# Side-chain swaps in a minibinder for a DUF5063 protein

An arginine stands out from a helix of the target, a DUF5063 domain-containing protein from Bacteroidota. It offers a binder both a long stalk to lean on and a charged tip for hydrogen bonds. Every structure and verdict on binding here comes from computation, and nothing has been measured.

Target sequence: MQEEGTPVHNYVYSSALVEFVRAANAFCAFLEQLKDTEGRTFIVDSVKHLSTVYASIINTGETEPVLESPSEPAVTEQEWSELFQRIAMILGPYNDILRMVDEGEFDRSELVNHTISEDLADIYQELRDFTTIYSRGMEELMNDAAWELKEHFAEHWGAKLLRALQALHLLYVRGIDPGEKE

Starting binder: MVSIYGGTDAELRELAALLEELAELDRQLQRAKARRGEDPEYYDAKIREVEAEMAVVKRKILELVFKN

Here is the predicted structure of the unmutated complex.
């Protein structure tokens, strides 16, 4: 059977990939629309979004690049920094994963140097760069962007997602509301 | 209510229907391509018609996915 060169539109419009793109875009939109968001609401919604993104990308199939050209970035350093700061302000002292290690739940050495805001901003950059290219409807570019995103998932942002989710899970179960004094 | 999946239940059902429509059009396209040698003029016209319909469906899918 000649499955070599499977039509790119079959992959980029597969139900699994389209569902992932919806989840990724919703996550990015959620972060882009933060304002005076209540800290507890942010924690709960972030847990839901991260879980959905992770489950949906796992369900996607595999592809191979066809153009062999670098994906064009969309998120600027300024946009990354603004999101990072916004999340850090919402979480306040709970942004620093070191404090969670001091509570004795995780490997102390691996978590000391990370913040939830940094992990989420990095994931946002990966997903928004991808969804921007995908939204343009140029199927070979959509395919190659998805391939690159999944390579980065395996190398970097998948682990960042799990680390942020674990930290947010602990805030969730402990009933933390960063915006309240109690 | 808008879900964390970026749409209402009605929008999710619409998306599923569009994906099914696209899959059906792709089957029609592959059948026309396979039969092209039997009547190239007729099947080339059929291919162009199906490709045009697929483009409309693809645009609707993208519009729905990025509606937020």

The arginine is target Arg22. The binder, 68 residues long, approaches it with an N-terminal loop and two helices. Swaps always refer to the binder, and each variant is compared with the parent, the best design up to that point.

## L15H/L22M/F66L

Problem: In helix 1, binder Leu15 rests on target Val18 and binder Leu22 on target Tyr13. In helix 2, binder Phe66 lies against target Val21, Asn25, Thr131, Tyr134 and Ser135. What do these swaps do?

Solution: The calculation strongly disfavors them. His15 hydrogen-bonds to target Glu19, Met22 shifts to target His9, and Leu66 keeps only target Asn25 and Ser135. Lost nonpolar packing probably outweighs the new bond, though the swaps cannot be separated.

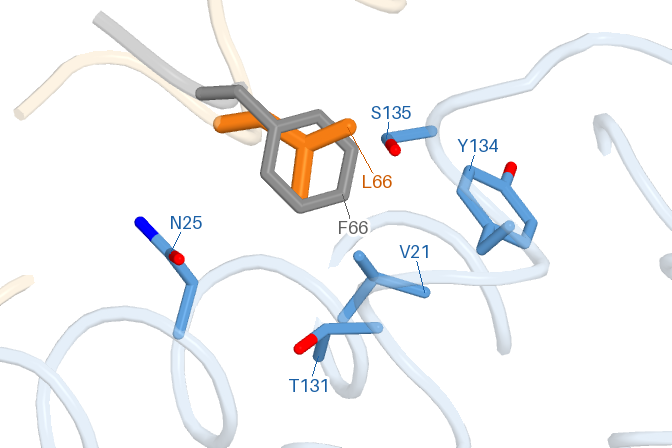
F66L near target Val21, Asn25, Thr131, Tyr134 and Ser135, with the old side chain gray, the new one orange and target residues blue. Throughout, dashed lines are the polar contacts of just the one model drawn; the text counts only contacts that most of the models share.

## Y5S/E14R/N68Q

Problem: Binder Tyr5, in the opening loop, touches target Thr52 and makes a backbone hydrogen bond with target Arg22. Binder Glu14 has no lasting contact, and terminal Asn68 grazes target Asn25, Ala26 and Ala29. How does the variant compare?

Solution: Predicted binding is about unchanged. Ser5 and Arg14 make no stable contact, and Gln68 only brushes target Asn25. The tyrosine appears dispensable.

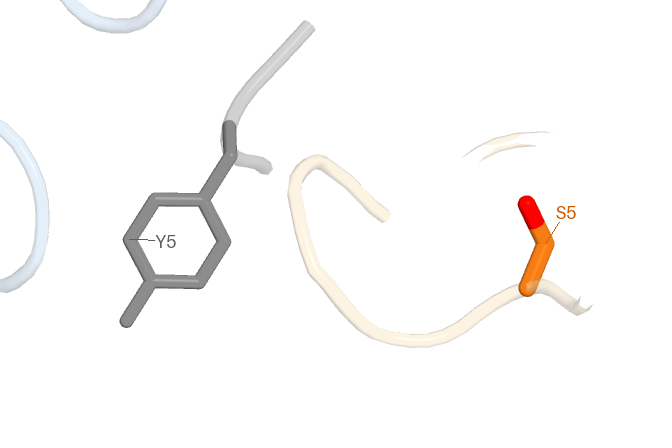
Y5S, with the old binder laid onto the new pose and no target residue near enough to draw.

## G6L/L15W/M54N

Problem: Binder Gly6 skims target Arg22 and Ala26, binder Leu15 covers target Val18, and binder Met54, in helix 2, just reaches target His9. What follows from swapping them together?

Solution: The variant is predicted to bind far more weakly, and no reliable pose emerges. Tryptophan may crowd the interface, or the loop may need its flexible glycine, but there are no contacts to settle the matter.

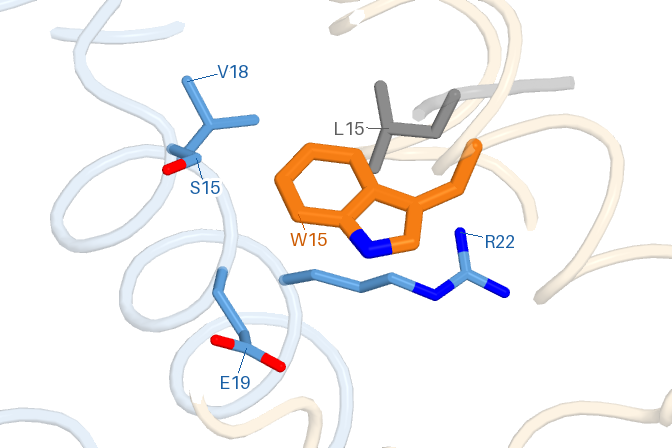
L15W beside target Ser15, Val18, Glu19 and Arg22.

## L19F/L22G/L62M

Problem: Binder Leu19 meets target Ser15 and Val18, binder Leu22 meets target Tyr13, and binder Leu62 meets target Tyr13 and Tyr134. What happens when these leucines change?

Solution: The swaps are predicted to diminish binding greatly. Phe19 keeps the old partners, Met62 adds target Met142, and Gly22 loses contact. The contacts alone hardly explain so large a drop; the new shapes at 19 and 62 may fit poorly.

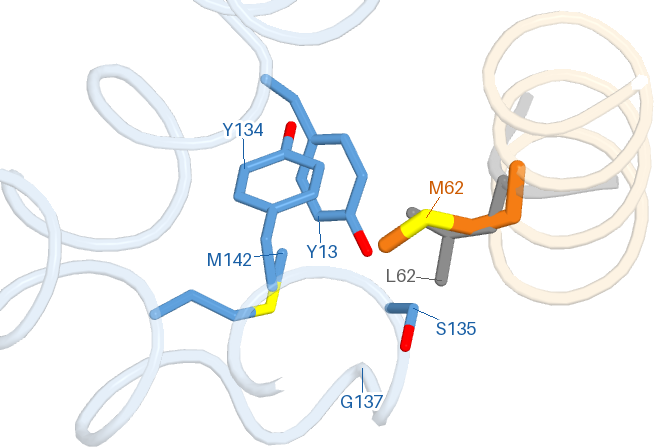
L62M among target Tyr13, Tyr134, Ser135, Gly137 and Met142.

## L12I/F66W

Problem: Binder Leu12, in helix 1, leans on target Arg22, while binder Phe66 spans the patch between target Val21 and Tyr134. How do an isomer and a larger ring fare?

Solution: They are heavily disfavored by the calculation. Ile12 still meets target Arg22, but Trp66 leaves target Val21, Asn25 and Tyr134 for target Thr131, Thr132 and Ser135. Binder Leu62 and Val65 also lose contacts, suggesting that the larger ring unseats this end of helix 2.

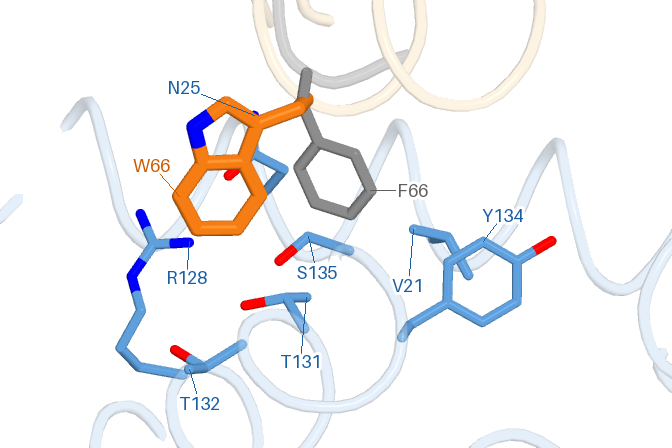
F66W with target Val21, Asn25, Arg128, Thr131, Thr132, Tyr134 and Ser135.

## L12Q/L62F/F66D

Problem: Binder Leu12 touches target Arg22, binder Leu62 touches target Tyr13 and Tyr134, and binder Phe66 shares that second tyrosine. What if the ring moves one helical turn and polar residues enter at 12 and 66?

Solution: Weaker binding is predicted. Phe62 spreads onto target Ser135, Gly137 and Met142, but Gln12 merely grazes target Arg22, and Asp66 target Asn25. The wider reach at 62 apparently cannot repay the packing given up.

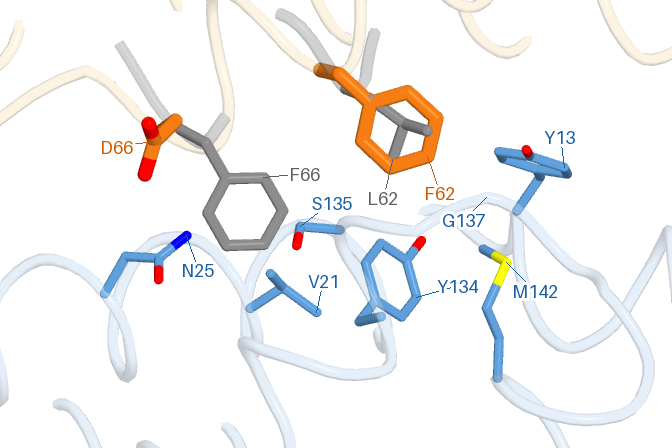
L62F/F66D with target Tyr13, Val21, Asn25, Tyr134, Ser135, Gly137 and Met142.

## Y5T/L15Q

Problem: Binder Tyr5 contacts target Thr52 and Arg22, and binder Leu15 sits on target Val18. What is the effect of making both polar and nonaromatic?

Solution: The pair is predicted to boost binding, and this variant becomes the parent. Gln15 keeps target Val18 and hydrogen-bonds to target Arg22, plausibly because its slim stalk packs while its amide reaches the charge. Thr5 lightly touches target Arg22, Ala23 and Ala26, binder Ile4 gains target Thr52, and binder Gly6 now makes the backbone bond. Either swap could be responsible.

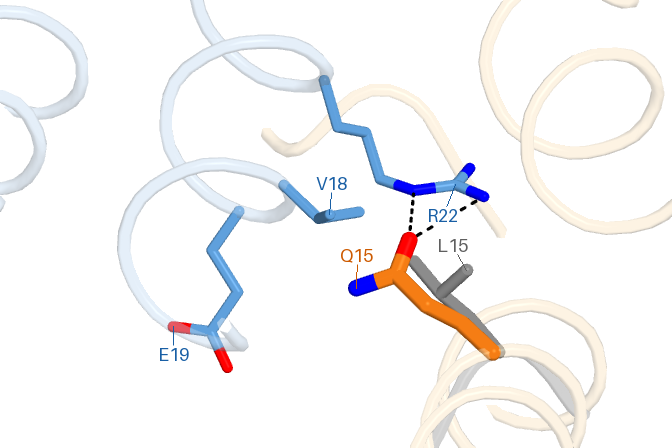
L15Q next to target Val18, Glu19 and Arg22.

## G7A/E11D/D26F

Problem: Binder Gly7, in the loop, and Glu11, in helix 1, both brush target Arg22. Farther along, binder Asp26 hydrogen-bonds to target His9. How does this trio of swaps fare?

Solution: The calculation favors it, so all three are carried forward. Phe26 lies on target Thr6 and His9, Ala7 meets target Arg22, and Asp11 stays marginal. Binder Thr5 settles against target Arg22, Ala23 and Ala26, although binder Gly6 loses its bond and Leu12 loosens. Added packing may explain the gain, but no one swap can claim it.

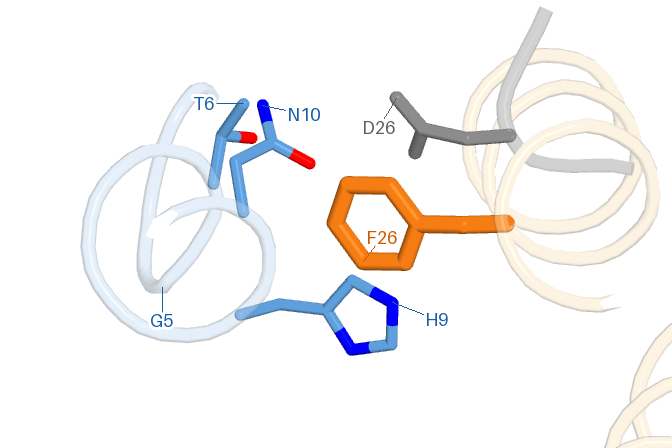
D26F near target Gly5, Thr6, His9 and Asn10.

## E51R/E53Q

Problem: Binder Glu51 and Glu53, in helix 2, have no persistent target contacts. Does changing their charges matter?

Solution: The calculation finds little difference, and the parent stays. Arg51 only skims target Gln2, and Gln53 remains unengaged. The new positive charge seems to find no partner in this pose.

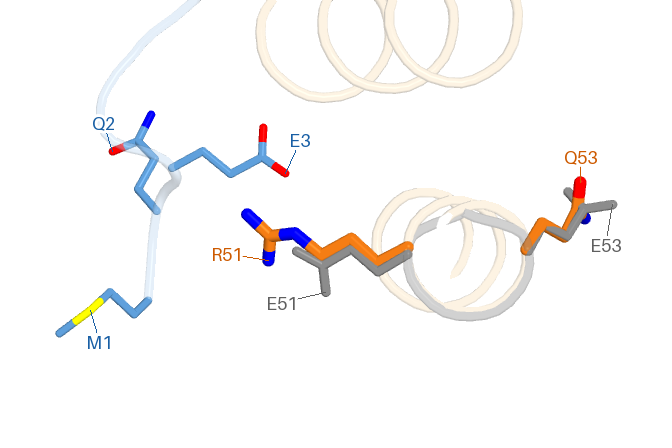
E51R/E53Q near target Met1, Gln2 and Glu3.

## V2K/R59A/E63A

Problem: Binder Val2, in the loop, and Arg59 and Glu63, in helix 2, hold nothing on the target. What comes of adding one charge and removing two?

Solution: Predicted binding stays roughly level. The replacements make no steady contact either, which is probably why they matter so little.

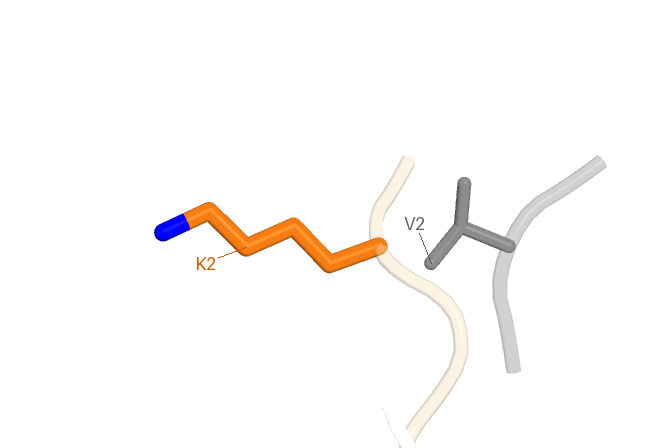
V2K, with the old binder superimposed on the new pose and no target residue close enough to show.

## I4L/F66V

Problem: Binder Ile4 nestles against target Lys48, His49 and Thr52, and binder Phe66 covers its patch around target Tyr134. What do other nonpolar shapes do here?

Solution: Much weaker binding is predicted. Leu4 loses target Thr52, and Val66 retains only target Ser135. Valine is likely too short to span the patch, though the loop swap may contribute.

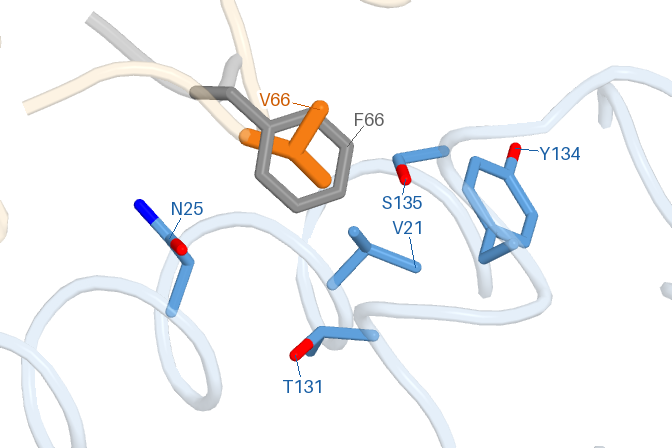
F66V facing target Val21, Asn25, Thr131, Tyr134 and Ser135.

## L19Y/L62I

Problem: In this parent, binder Leu19 contacts target Tyr13, Ser15 and Val18, and binder Leu62 contacts target Tyr134. How do tyrosine and isoleucine compare?

Solution: The calculation disfavors them by a wide margin. Tyr19 touches target Tyr13 and Ser14 but leaves target Ser15 and Val18, while Ile62 trades target Tyr134 for Ser135. Both give up a hydrophobic partner, suggesting that leucine's shape matters at one or both positions.

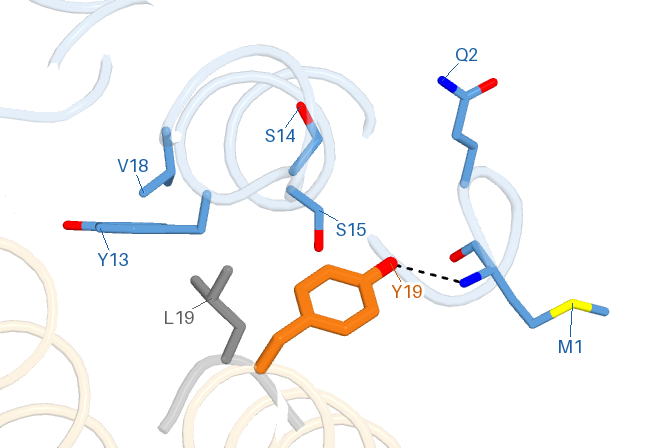
L19Y with target Met1, Gln2, Tyr13, Ser14, Ser15 and Val18.

## M1S/L22G/K46R

Problem: Binder Leu22 rests on target His9 and Tyr13, whereas binder Met1 and Lys46 have no stable partners. What results from these swaps?

Solution: Binding is predicted to remain much the same. Ser1 and Arg46 stay unengaged, and Gly22 hardly reaches target His9. Binder Phe26 moves from target Thr6 to Pro7 and Asn10, and binder Ile61 picks up target Tyr13, perhaps compensating. This hints that L22G was not the main liability in L19F/L22G/L62M.

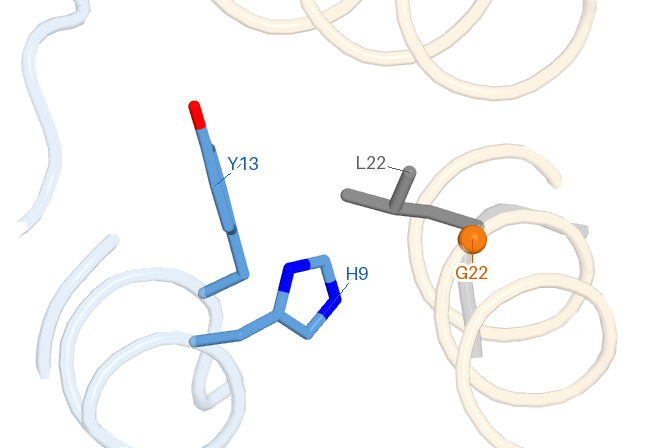
L22G opposite target His9 and Tyr13.

## L19E/Q30N

Problem: Binder Leu19 lies among target Tyr13, Ser15 and Val18, and binder Gln30 grazes target Gln2 and Thr6. What do an acid and a shorter amide bring?

Solution: They are predicted to diminish binding. Glu19 keeps only target Ser15, and Asn30 falls out of contact. A carboxylate is probably a poor cover for the target's valine and tyrosine.

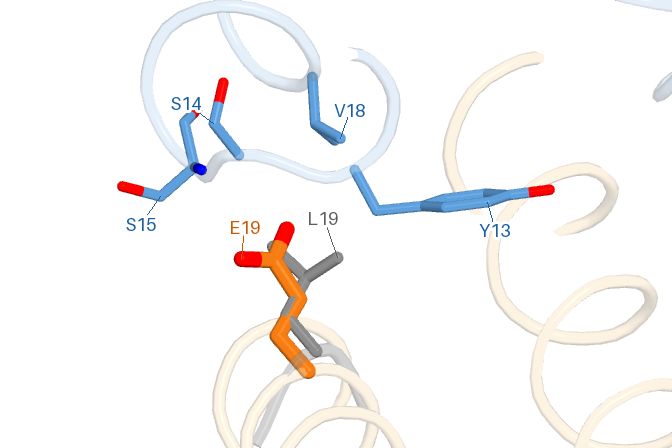
L19E beside target Tyr13, Ser14, Ser15 and Val18.

## F26N/R31E/R48A

Problem: Binder Phe26 touches target Thr6 and His9, while binder Arg31 and Arg48 have no lasting contacts. What is the result of replacing them all?

Solution: The calculation is essentially indifferent. Asn26 still meets target His9, and Glu31 and Ala48 engage nothing. The ring at 26 thus seems optional, a caution against crediting it for the gain with G7A/E11D/D26F.

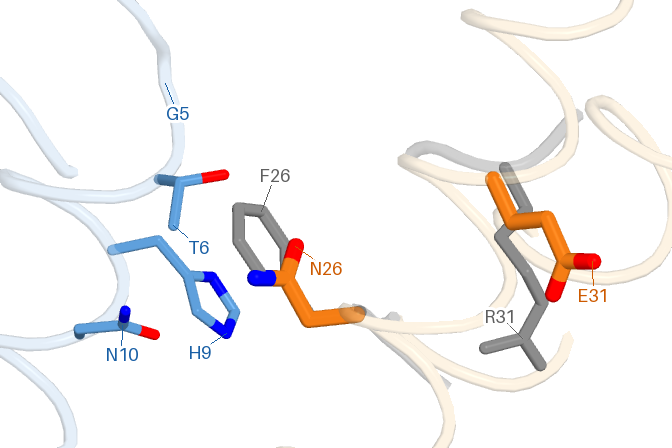
F26N/R31E with target Gly5, Thr6, His9 and Asn10.

## L22G/E51R/E53Q

Problem: Binder Leu22 contacts target His9 and Tyr13, and binder Glu51 and Glu53 contact nothing steadily. Each swap has appeared before; how do they behave together?

Solution: The variant is predicted to bind more tightly and becomes the parent. Arg51 forms a salt bridge with target Glu3 and hydrogen-bonds to the backbone of target Glu4. Gly22 only brushes target His9, and Gln53 stays free. Binder Phe26 and Leu29 gain target Gly5, while binder Lys58 loses its salt bridge to target Glu139.

E51R/E53Q alone was neutral, so L22G makes the difference in this background. Removing the leucine may leave room for the target's acidic N-terminal tail to reach binder Arg51.

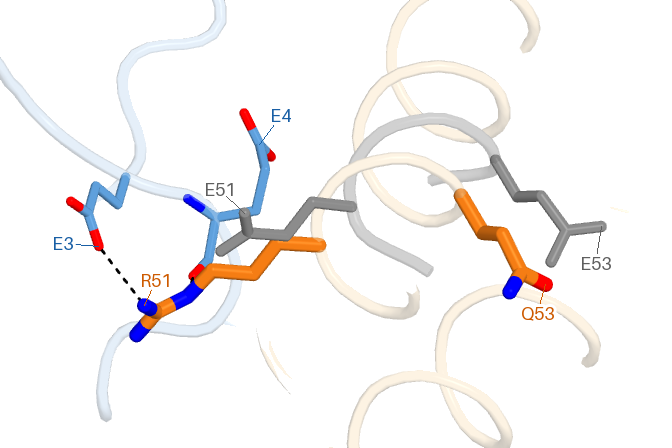
E51R/E53Q with target Glu3 and Glu4.

## D11N/L12W/L62R

Problem: Binder Asp11 and Leu12 lightly touch target Arg22, and binder Leu62 sits on target Tyr134. How does the interface respond to these swaps?

Solution: A steep loss of binding is predicted, with no dependable pose. Bulk at 12 or a charge at the nonpolar position 62 could be responsible, but neither can be checked against contacts.

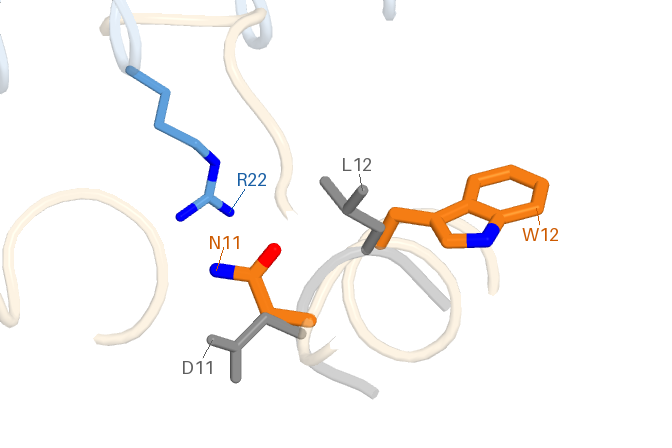
D11N/L12W near target Arg22, with the variant laid onto the earlier design's pose.

## I4H/Q15Y/M54N

Problem: Binder Ile4 meets target Lys48, His49 and Thr52, binder Gln15 links target Val18 and Arg22, and binder Met54 lies on target Glu4 and His9. What do two rings and an amide do?

Solution: The calculation strongly disfavors the variant and cannot place it with confidence. Each swap alters an established contact, so the cause is unresolved. Tyrosine may be too bulky at 15, as tryptophan may have been.

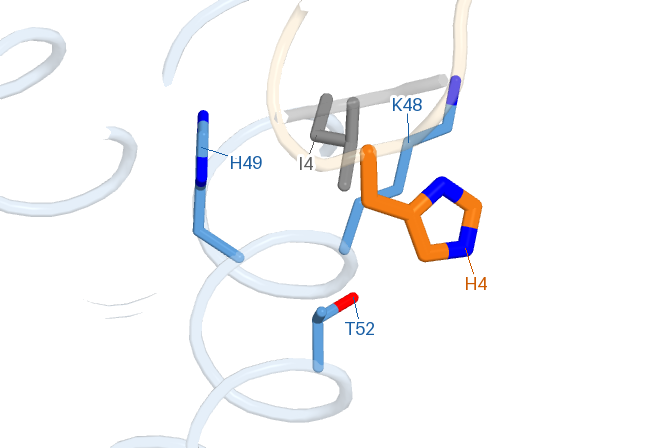
I4H beside target Lys48, His49 and Thr52.

## The best design and what the target wants

The best design carries Y5T/G7A/E11D/L15Q/L22G/D26F/E51R/E53Q. It is predicted to bind far more tightly than the start, and its interface is modelled with confidence.

Final binder: MVSITGATDADLREQAALLEEGAELFRQLQRAKARRGEDPEYYDAKIREVRAQMAVVKRKILELVFKN

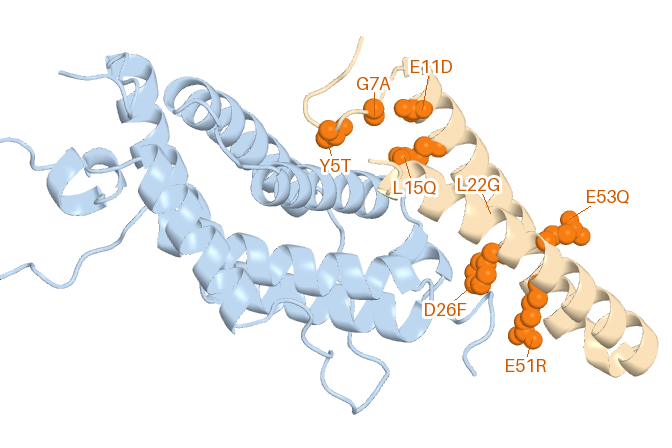
The whole final complex, with the target pale blue, the binder pale orange and side chains that differ from the start as orange spheres.

The predictions favor closely fitted nonpolar anchors: binder Phe66 between target Val21 and Tyr134, binder Leu62 on target Tyr134, binder Leu19 on target Tyr13 and Val18, and binder Ile4 against target Lys48, His49 and Thr52. Every variant that altered one of these was disfavored, even with conservative swaps, although other swaps always came along.

Around target Arg22, the predictions favor modest side chains, with binder Thr5, Ala7 and Val65 for packing and Gln15 for a hydrogen bond. Near the target's tail, they favor glycine at binder position 22 together with arginine at 51, while binder Lys58 pairs with target Glu4. Position 26 accepts phenylalanine or asparagine, and positions without contacts, such as 2, 31, 48, 59 and 63, appear tolerant.

The calculations argue against rings at binder positions 15 and 19, charges at 19, 62 and 66, and either enlarging or shrinking the phenylalanine at 66.